A Minibinder for the PksJ Carrier Domain

The binder covered a mostly helical surface on a carrier domain of PksJ, a polyketide synthase from Bacillus subtilis. There, methionine and isoleucine side chains lay among small polar residues, arginines and a histidine. All structures and outcomes described here came from a computational model and remain unverified predictions.

Target sequence: RVREEIQKHLLTCLTEELHVSHDWVEPNANIQSLGVNSIKMMKLIRSIEKNYHIKLTAREIHQYPTIERLASYLSEHE

Starting binder: SRIKRVFRRLAAFLVRAAPGARDEVNYIRFPLEEVGPSGDYLRREVRALRRYIEEEGLASPGELAEFDRIKAELFRAIRAAQ

Computed backbone of the complex, before any changes:
Amino acid sequence: RVREEIQKHLLTCLTEELHVSHDWVEPNANIQSLGVNSIKMMKLIRSIEKNYHIKLTAREIHQYPTIERLASYLSEHE
Amino acid sequence: SRIKRVFRRLAAFLVRAAPGARDEVNYIRFPLEEVGPSGDYLRREVRALRRYIEEEGLASPGELAEFDRIKAELFRAIRAAQ
């Protein structure tokens, strides 16, 4: 429920702020396979840190390479 | 490996020369320490990083020239490893 709301927010960020143009984004797809380079990934992470009031290390970011896993992480730490 | 050594030199240089891109450098570096180098990954990400640093004004023209020198060495190391 909370995770699903976070997944929707992250998908919106990818499409609207980072201009990921996939018509269908599977939540368990690797985010980098969607055309998100490291520059765009760090922009996503900075937006997450601001919106969810957390800090993420490079290790943590690499542990959650999908929208689904990232949303699960965020739901546990709010 | 030669690829890791050259990339670490690039990363150390960039942390000093373009501190505004430090997080991006560290994010690119992390997989190299865990799983080893991928030539396609490094070429793609180093090109994106070079463009980002120039477009955001995070380094001087002289520092960008040094970036380009180290990048050329890195890409030579990648080609040599094939």

The 82-residue binder met this surface with its second and third helices. Each mutant was built from and compared with the reference, meaning the best design up to that point, and mutations were carried forward only when a mutant became the reference. All mutations were in the binder.

1. V15->E replaced a first-helix valine that had no lasting contact with the target. Predicted affinity was essentially unchanged. The glutamate made no contact either, so the position was probably too remote to matter, and the starting design remained the reference.

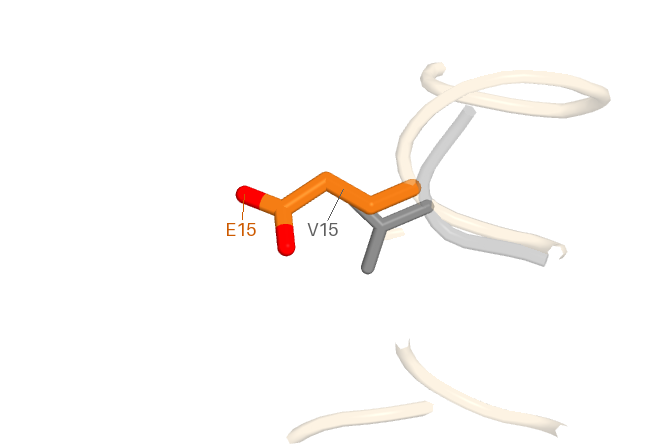
V15->E, with no target residue near enough to draw; close-ups show the old side chain in gray, the new one in orange and target residues in blue. Dashes in these pictures mark polar contacts in a single prediction; some don't hold up in repeat predictions, and the text doesn't count them.

2. D23->M altered a second-helix aspartate that formed a salt bridge with target R46. The mutation decreased predicted affinity, and the model no longer settled on a bound arrangement. Methionine has no charge to pair with arginine, so the lost salt bridge was the likely cause.

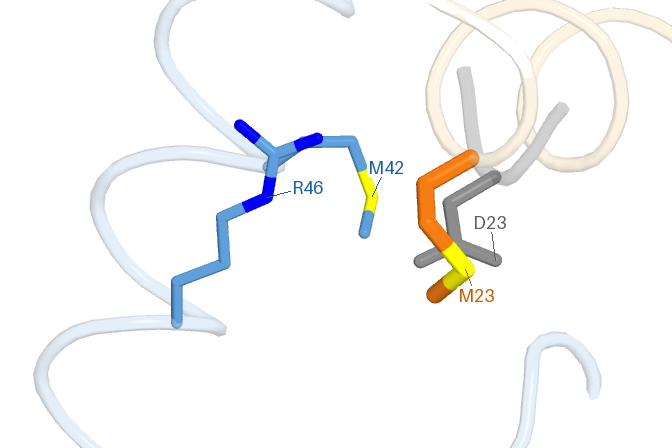
D23->M beside target M42 and R46.

3. Y52->L exchanged a third-helix tyrosine that rested against target I39. Predicted affinity decreased, and the binder could not be placed reliably. Leucine is hydrophobic but shorter, and it may have covered the isoleucine less well than the broad aromatic ring had.

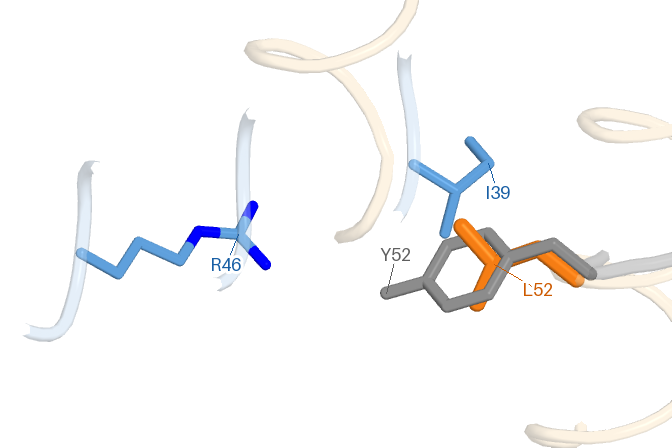
Y52->L with target I39 and R46.

4. Y27->F + E45->Q + Y52->Q changed both contacting helices. Binder Y27 had hydrogen-bonded to target Q32 and, through a backbone contact, H62, while lying against S38, M41, M42, I61 and H62. Binder E45 had touched target N37 and hydrogen-bonded to the side chain and backbone of S38, and binder Y52 had covered target I39. A large decrease in predicted affinity followed, with no dependable model of the complex. A hydroxyl, a charge and an aromatic ring had gone together, so their separate costs were unknown.

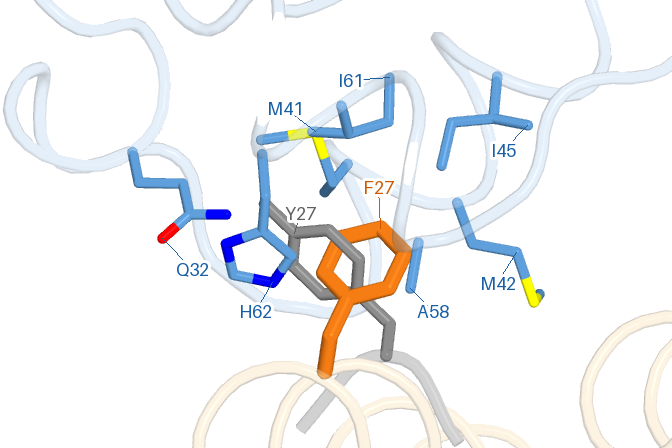
Y27->F among target Q32, M41, M42, I45, A58, I61 and H62.

5. Y27->E + P31->R + Y52->M replaced the tyrosine over the target methionines, a second-helix proline against target H62, and the tyrosine on target I39. Predicted affinity decreased sharply, and the binder's position became uncertain. A carboxylate probably suited the nonpolar methionines poorly, although either accompanying mutation could have contributed.

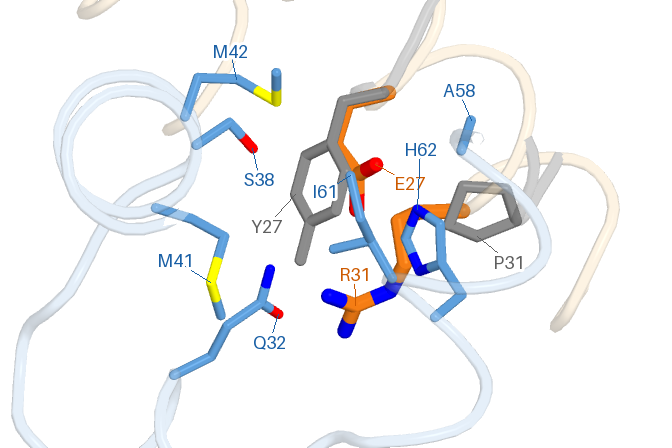
Y27->E and P31->R, overlaid on the reference's pose, near target Q32, M41, M42 and H62.

6. Y27->K + E34->T + Y41->F combined a substitution of the central tyrosine with two at the margin, where binder E34 had grazed target R59 and binder Y41 had brushed target Q32 and S38. Predicted affinity decreased greatly, and no clear binding mode emerged. Because the marginal residues had touched so little, exchanging the ring at 27 for a flexible, charged chain was the likeliest explanation, though it was not tested alone.

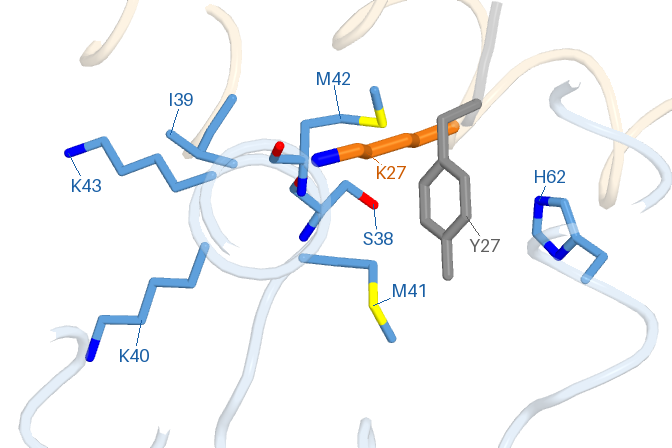
Y27->K, overlaid on the reference's pose, near target S38, M41, M42 and H62.

7. P31->E replaced only the proline that lay against target H62. Predicted affinity increased greatly, and this mutant became the reference. The new glutamate hydrogen-bonded to target Q32 and H62. Binder Y27 gave up its contacts with target I61 and H62 and settled against I45 and A58, and binder F30 also reached target A58. The gain may have come from the new hydrogen bonds, from the rearranged packing, or from relieving the helix of a proline, which cannot donate a backbone hydrogen bond.

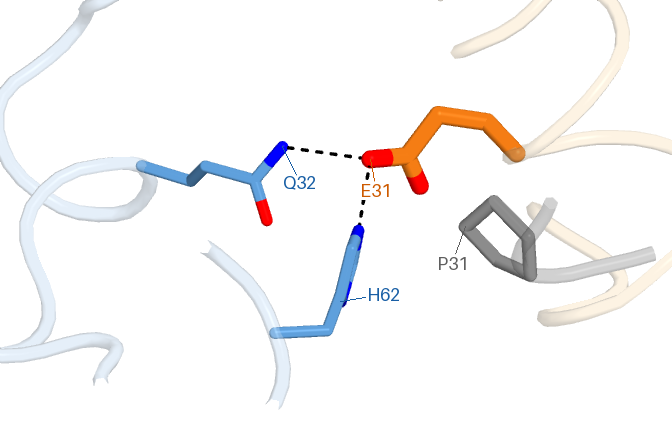
P31->E with target Q32 and H62.

8. Y27->F + I28->A + Y41->L made three side chains smaller. Binder Y27 had hydrogen-bonded to target Q32 and lain against S38, M41, M42, I45 and A58, binder I28 had rested on target S38, and binder Y41 had grazed target Q32. The result was a decrease in predicted affinity. Phenylalanine kept the tyrosine's packing but not its hydrogen bond, alanine hardly reached target S38, and leucine made no lasting contact. Binder A48 closed onto target N37. The ring thus seemed sufficient for packing, while the missing hydroxyl or the lost bulk nearby probably explained the decrease.

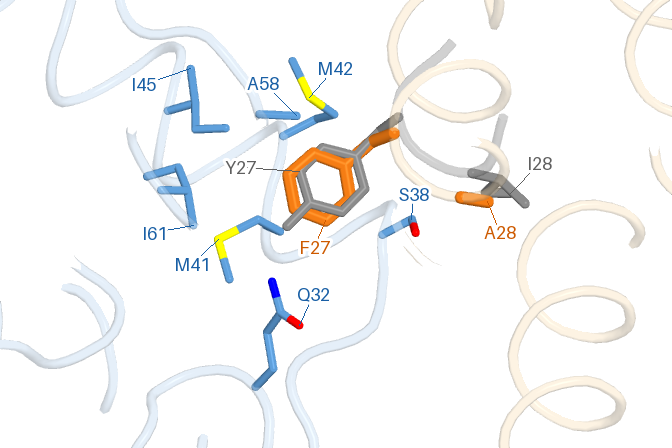
Y27->F and I28->A near target Q32, S38, M41, M42, I45 and A58.

9. F30->L substituted a second-helix phenylalanine that spanned target A58, R59 and H62. This single mutation greatly decreased predicted affinity. Leucine retained only the contact with target A58, and binder Y27 came away from target M42 and I45. The flat ring had apparently both covered the arginine and histidine and helped seat the neighboring tyrosine.

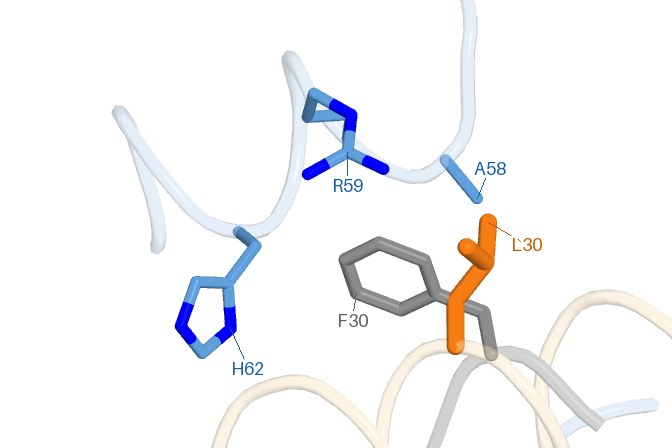
F30->L facing target A58, R59 and H62.

10. V15->E was tested again, now alongside E31, at a valine that still lay clear of the target. Predicted affinity held steady, and the reference was kept. The new side chain touched nothing on the target. The hydrogen bond between binder E31 and target H62 disappeared, which suggested that this bond was dispensable.

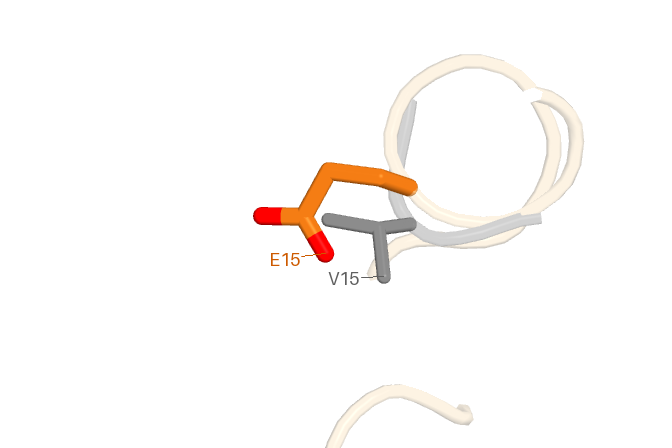
V15->E, with no target residue within drawing distance.

11. I28->V + F30->M + Y52->A altered the binder residues lying on target S38, on the A58, R59 and H62 patch, and on I39, respectively. Predicted affinity decreased steeply, leaving no well-defined complex. The loss of both aromatic rings was a plausible cause, since each had been costly to replace on its own.

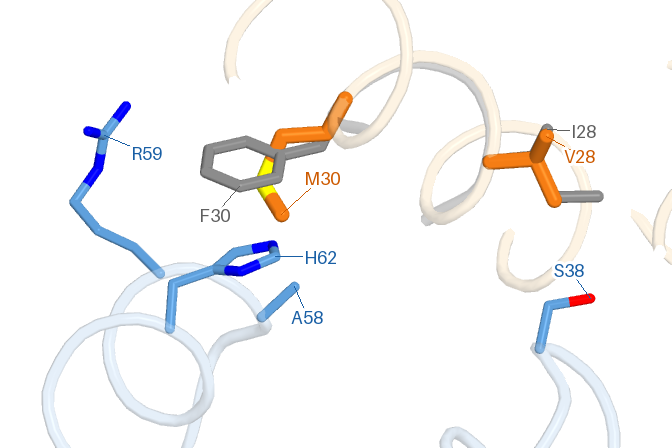
F30->M and I28->V with target S38, A58, R59 and H62.

12. D23->N + E24->Q + E31->D changed three acidic residues of the second helix. Binder D23 and E24 had each formed a salt bridge with target R46 and touched M42, with E24 also contacting I39. Binder E31 had hydrogen-bonded to target Q32 and H62. The decrease in predicted affinity was large, and the model could not position the binder with any certainty. Amides preserve shape but not charge, so the loss of pairing with target R46 probably mattered, and the shorter aspartate at 31 may have added to the cost.

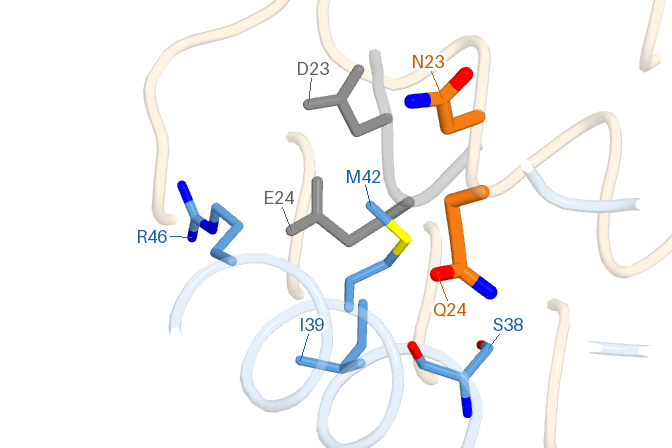
E24->Q and D23->N near target S38, I39, M42 and R46.

13. Y27->K + I28->Q + A48->W replaced the central tyrosine, the isoleucine on target S38, and a third-helix alanine in light contact with target N37 and I39. Predicted affinity decreased markedly, and no reliable bound structure was obtained. Polar chains probably could not reproduce the nonpolar packing, and tryptophan may have crowded the space beside the target.

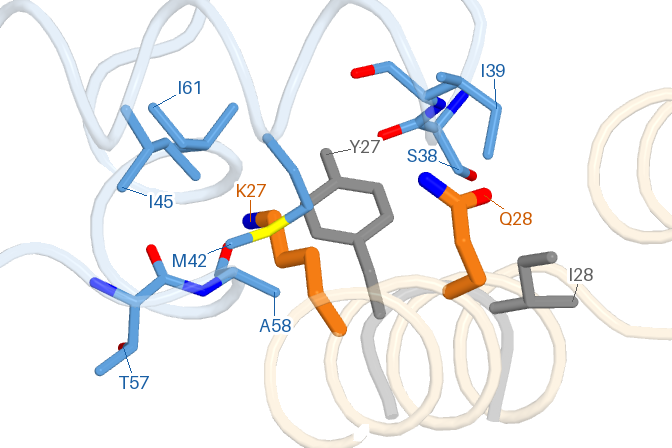
Y27->K and I28->Q, overlaid on the reference's pose, near target S38, M42, I45 and A58.

14. D23->N + V35->L + A48->G changed an aspartate paired with target R46, a second-helix valine against target H62, and the alanine near target N37 and I39. Together they greatly decreased predicted affinity and left the binding mode unresolved. As in mutants 2 and 12, the charge at 23 was missing, but a bulkier leucine or a helix-loosening glycine could also have been responsible.

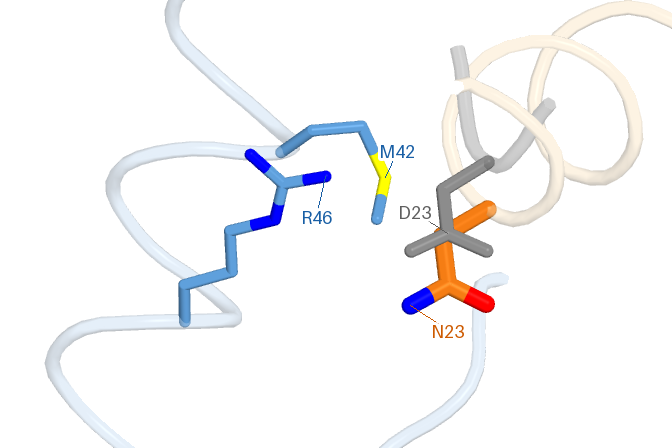
D23->N next to target M42 and R46.

15. K4->E + E31->L + Y41->R replaced a first-helix lysine away from the interface, the glutamate bonded to target Q32 and H62, and the tyrosine grazing target Q32. Predicted affinity stayed about level, and the reference stood. Binder E4 made no contact, and L31 only brushed target S38 and H62. However, binder R41 hydrogen-bonded to target Q32, binder Y27 hydrogen-bonded to target H62 while leaving I45, and binder E34 formed a salt bridge with target R59. These bonds may have compensated for the glutamate, or much of the gain in mutant 7 may have come simply from removing proline.

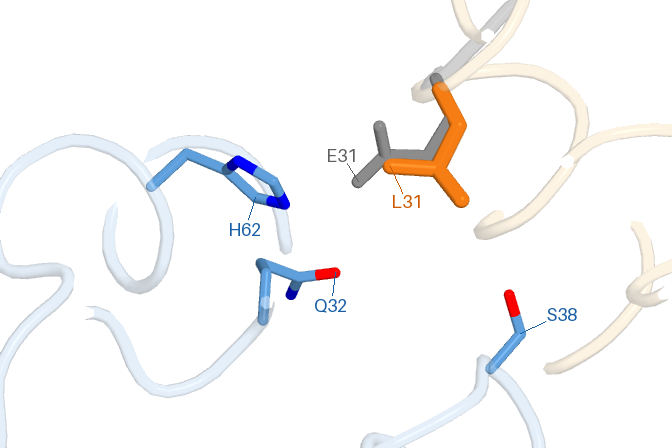
E31->L with target Q32, S38 and H62.

16. P37->I + Y41->R + F75->D changed a loop proline and a fourth-helix phenylalanine, neither in steady contact with the target, along with the tyrosine at the edge of target Q32. Predicted affinity increased, and the mutant became the reference with all three mutations. Binder R41 only skimmed target Q32 and V36, while I37 and D75 stayed off the target. The contacts did not explain the gain.

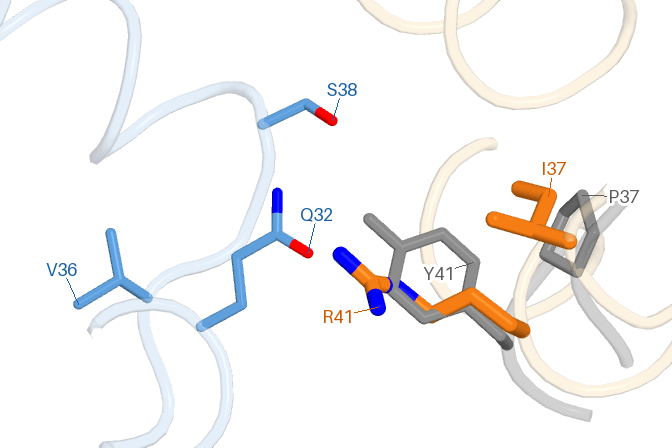
Y41->R and P37->I near target Q32, V36 and S38.

17. R41->M replaced the arginine that lightly touched target Q32 and V36. There was no appreciable change in predicted affinity, so R41 was retained. Methionine made no lasting contact, which suggested that the preceding gain had not depended on arginine in particular.

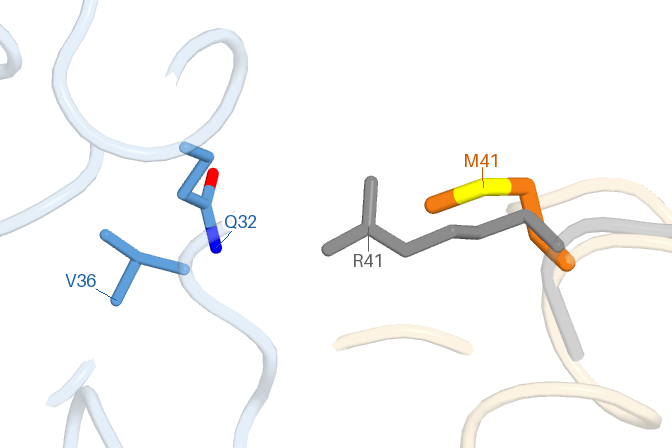
R41->M beside target Q32 and V36.

The best design was mutant 16, which carried P31->E + P37->I + Y41->R + F75->D. Its predicted affinity was greatly increased over the start, and its modelled interface was well defined.

Final binder: SRIKRVFRRLAAFLVRAAPGARDEVNYIRFELEEVGISGDRLRREVRALRRYIEEEGLASPGELAEFDRIKAELDRAIRAAQ

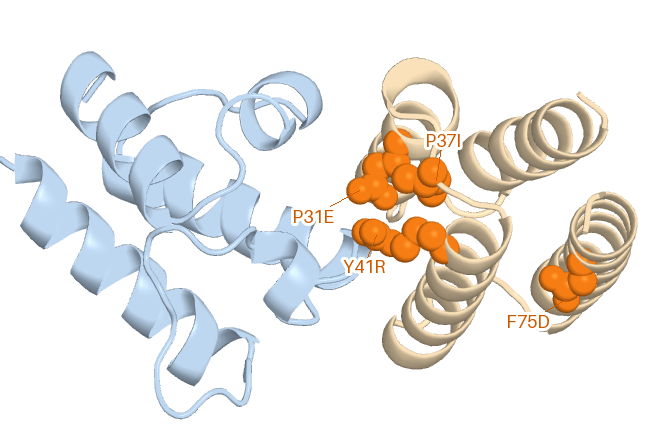
The final complex, with the target in pale blue, the binder in pale orange and the side chains that differ from the start as orange spheres.

Against this target, the predictions favored aromatic packing flanked by acidic residues. The preferred binder had tyrosine at 27, lying across target S38, M41, M42, I45 and A58 and bonding to Q32; phenylalanine at 30, covering target A58, R59 and H62; and tyrosine at 52, on target I39. It kept carboxylates at 23 and 24 to pair with target R46. At 31, glutamate bonding to target Q32 was favored over proline, although leucine was tolerated in one combination. Binder I28 on target S38, V35 on target H62 and E45 on target N37 and S38 completed the interface, but were never varied alone. Binder positions 15 and 41 allowed more freedom. The predictions argued against leucine at 30 or 52 and against removing the charge at 23 and, on the evidence of combined mutations only, against a charged side chain at 27.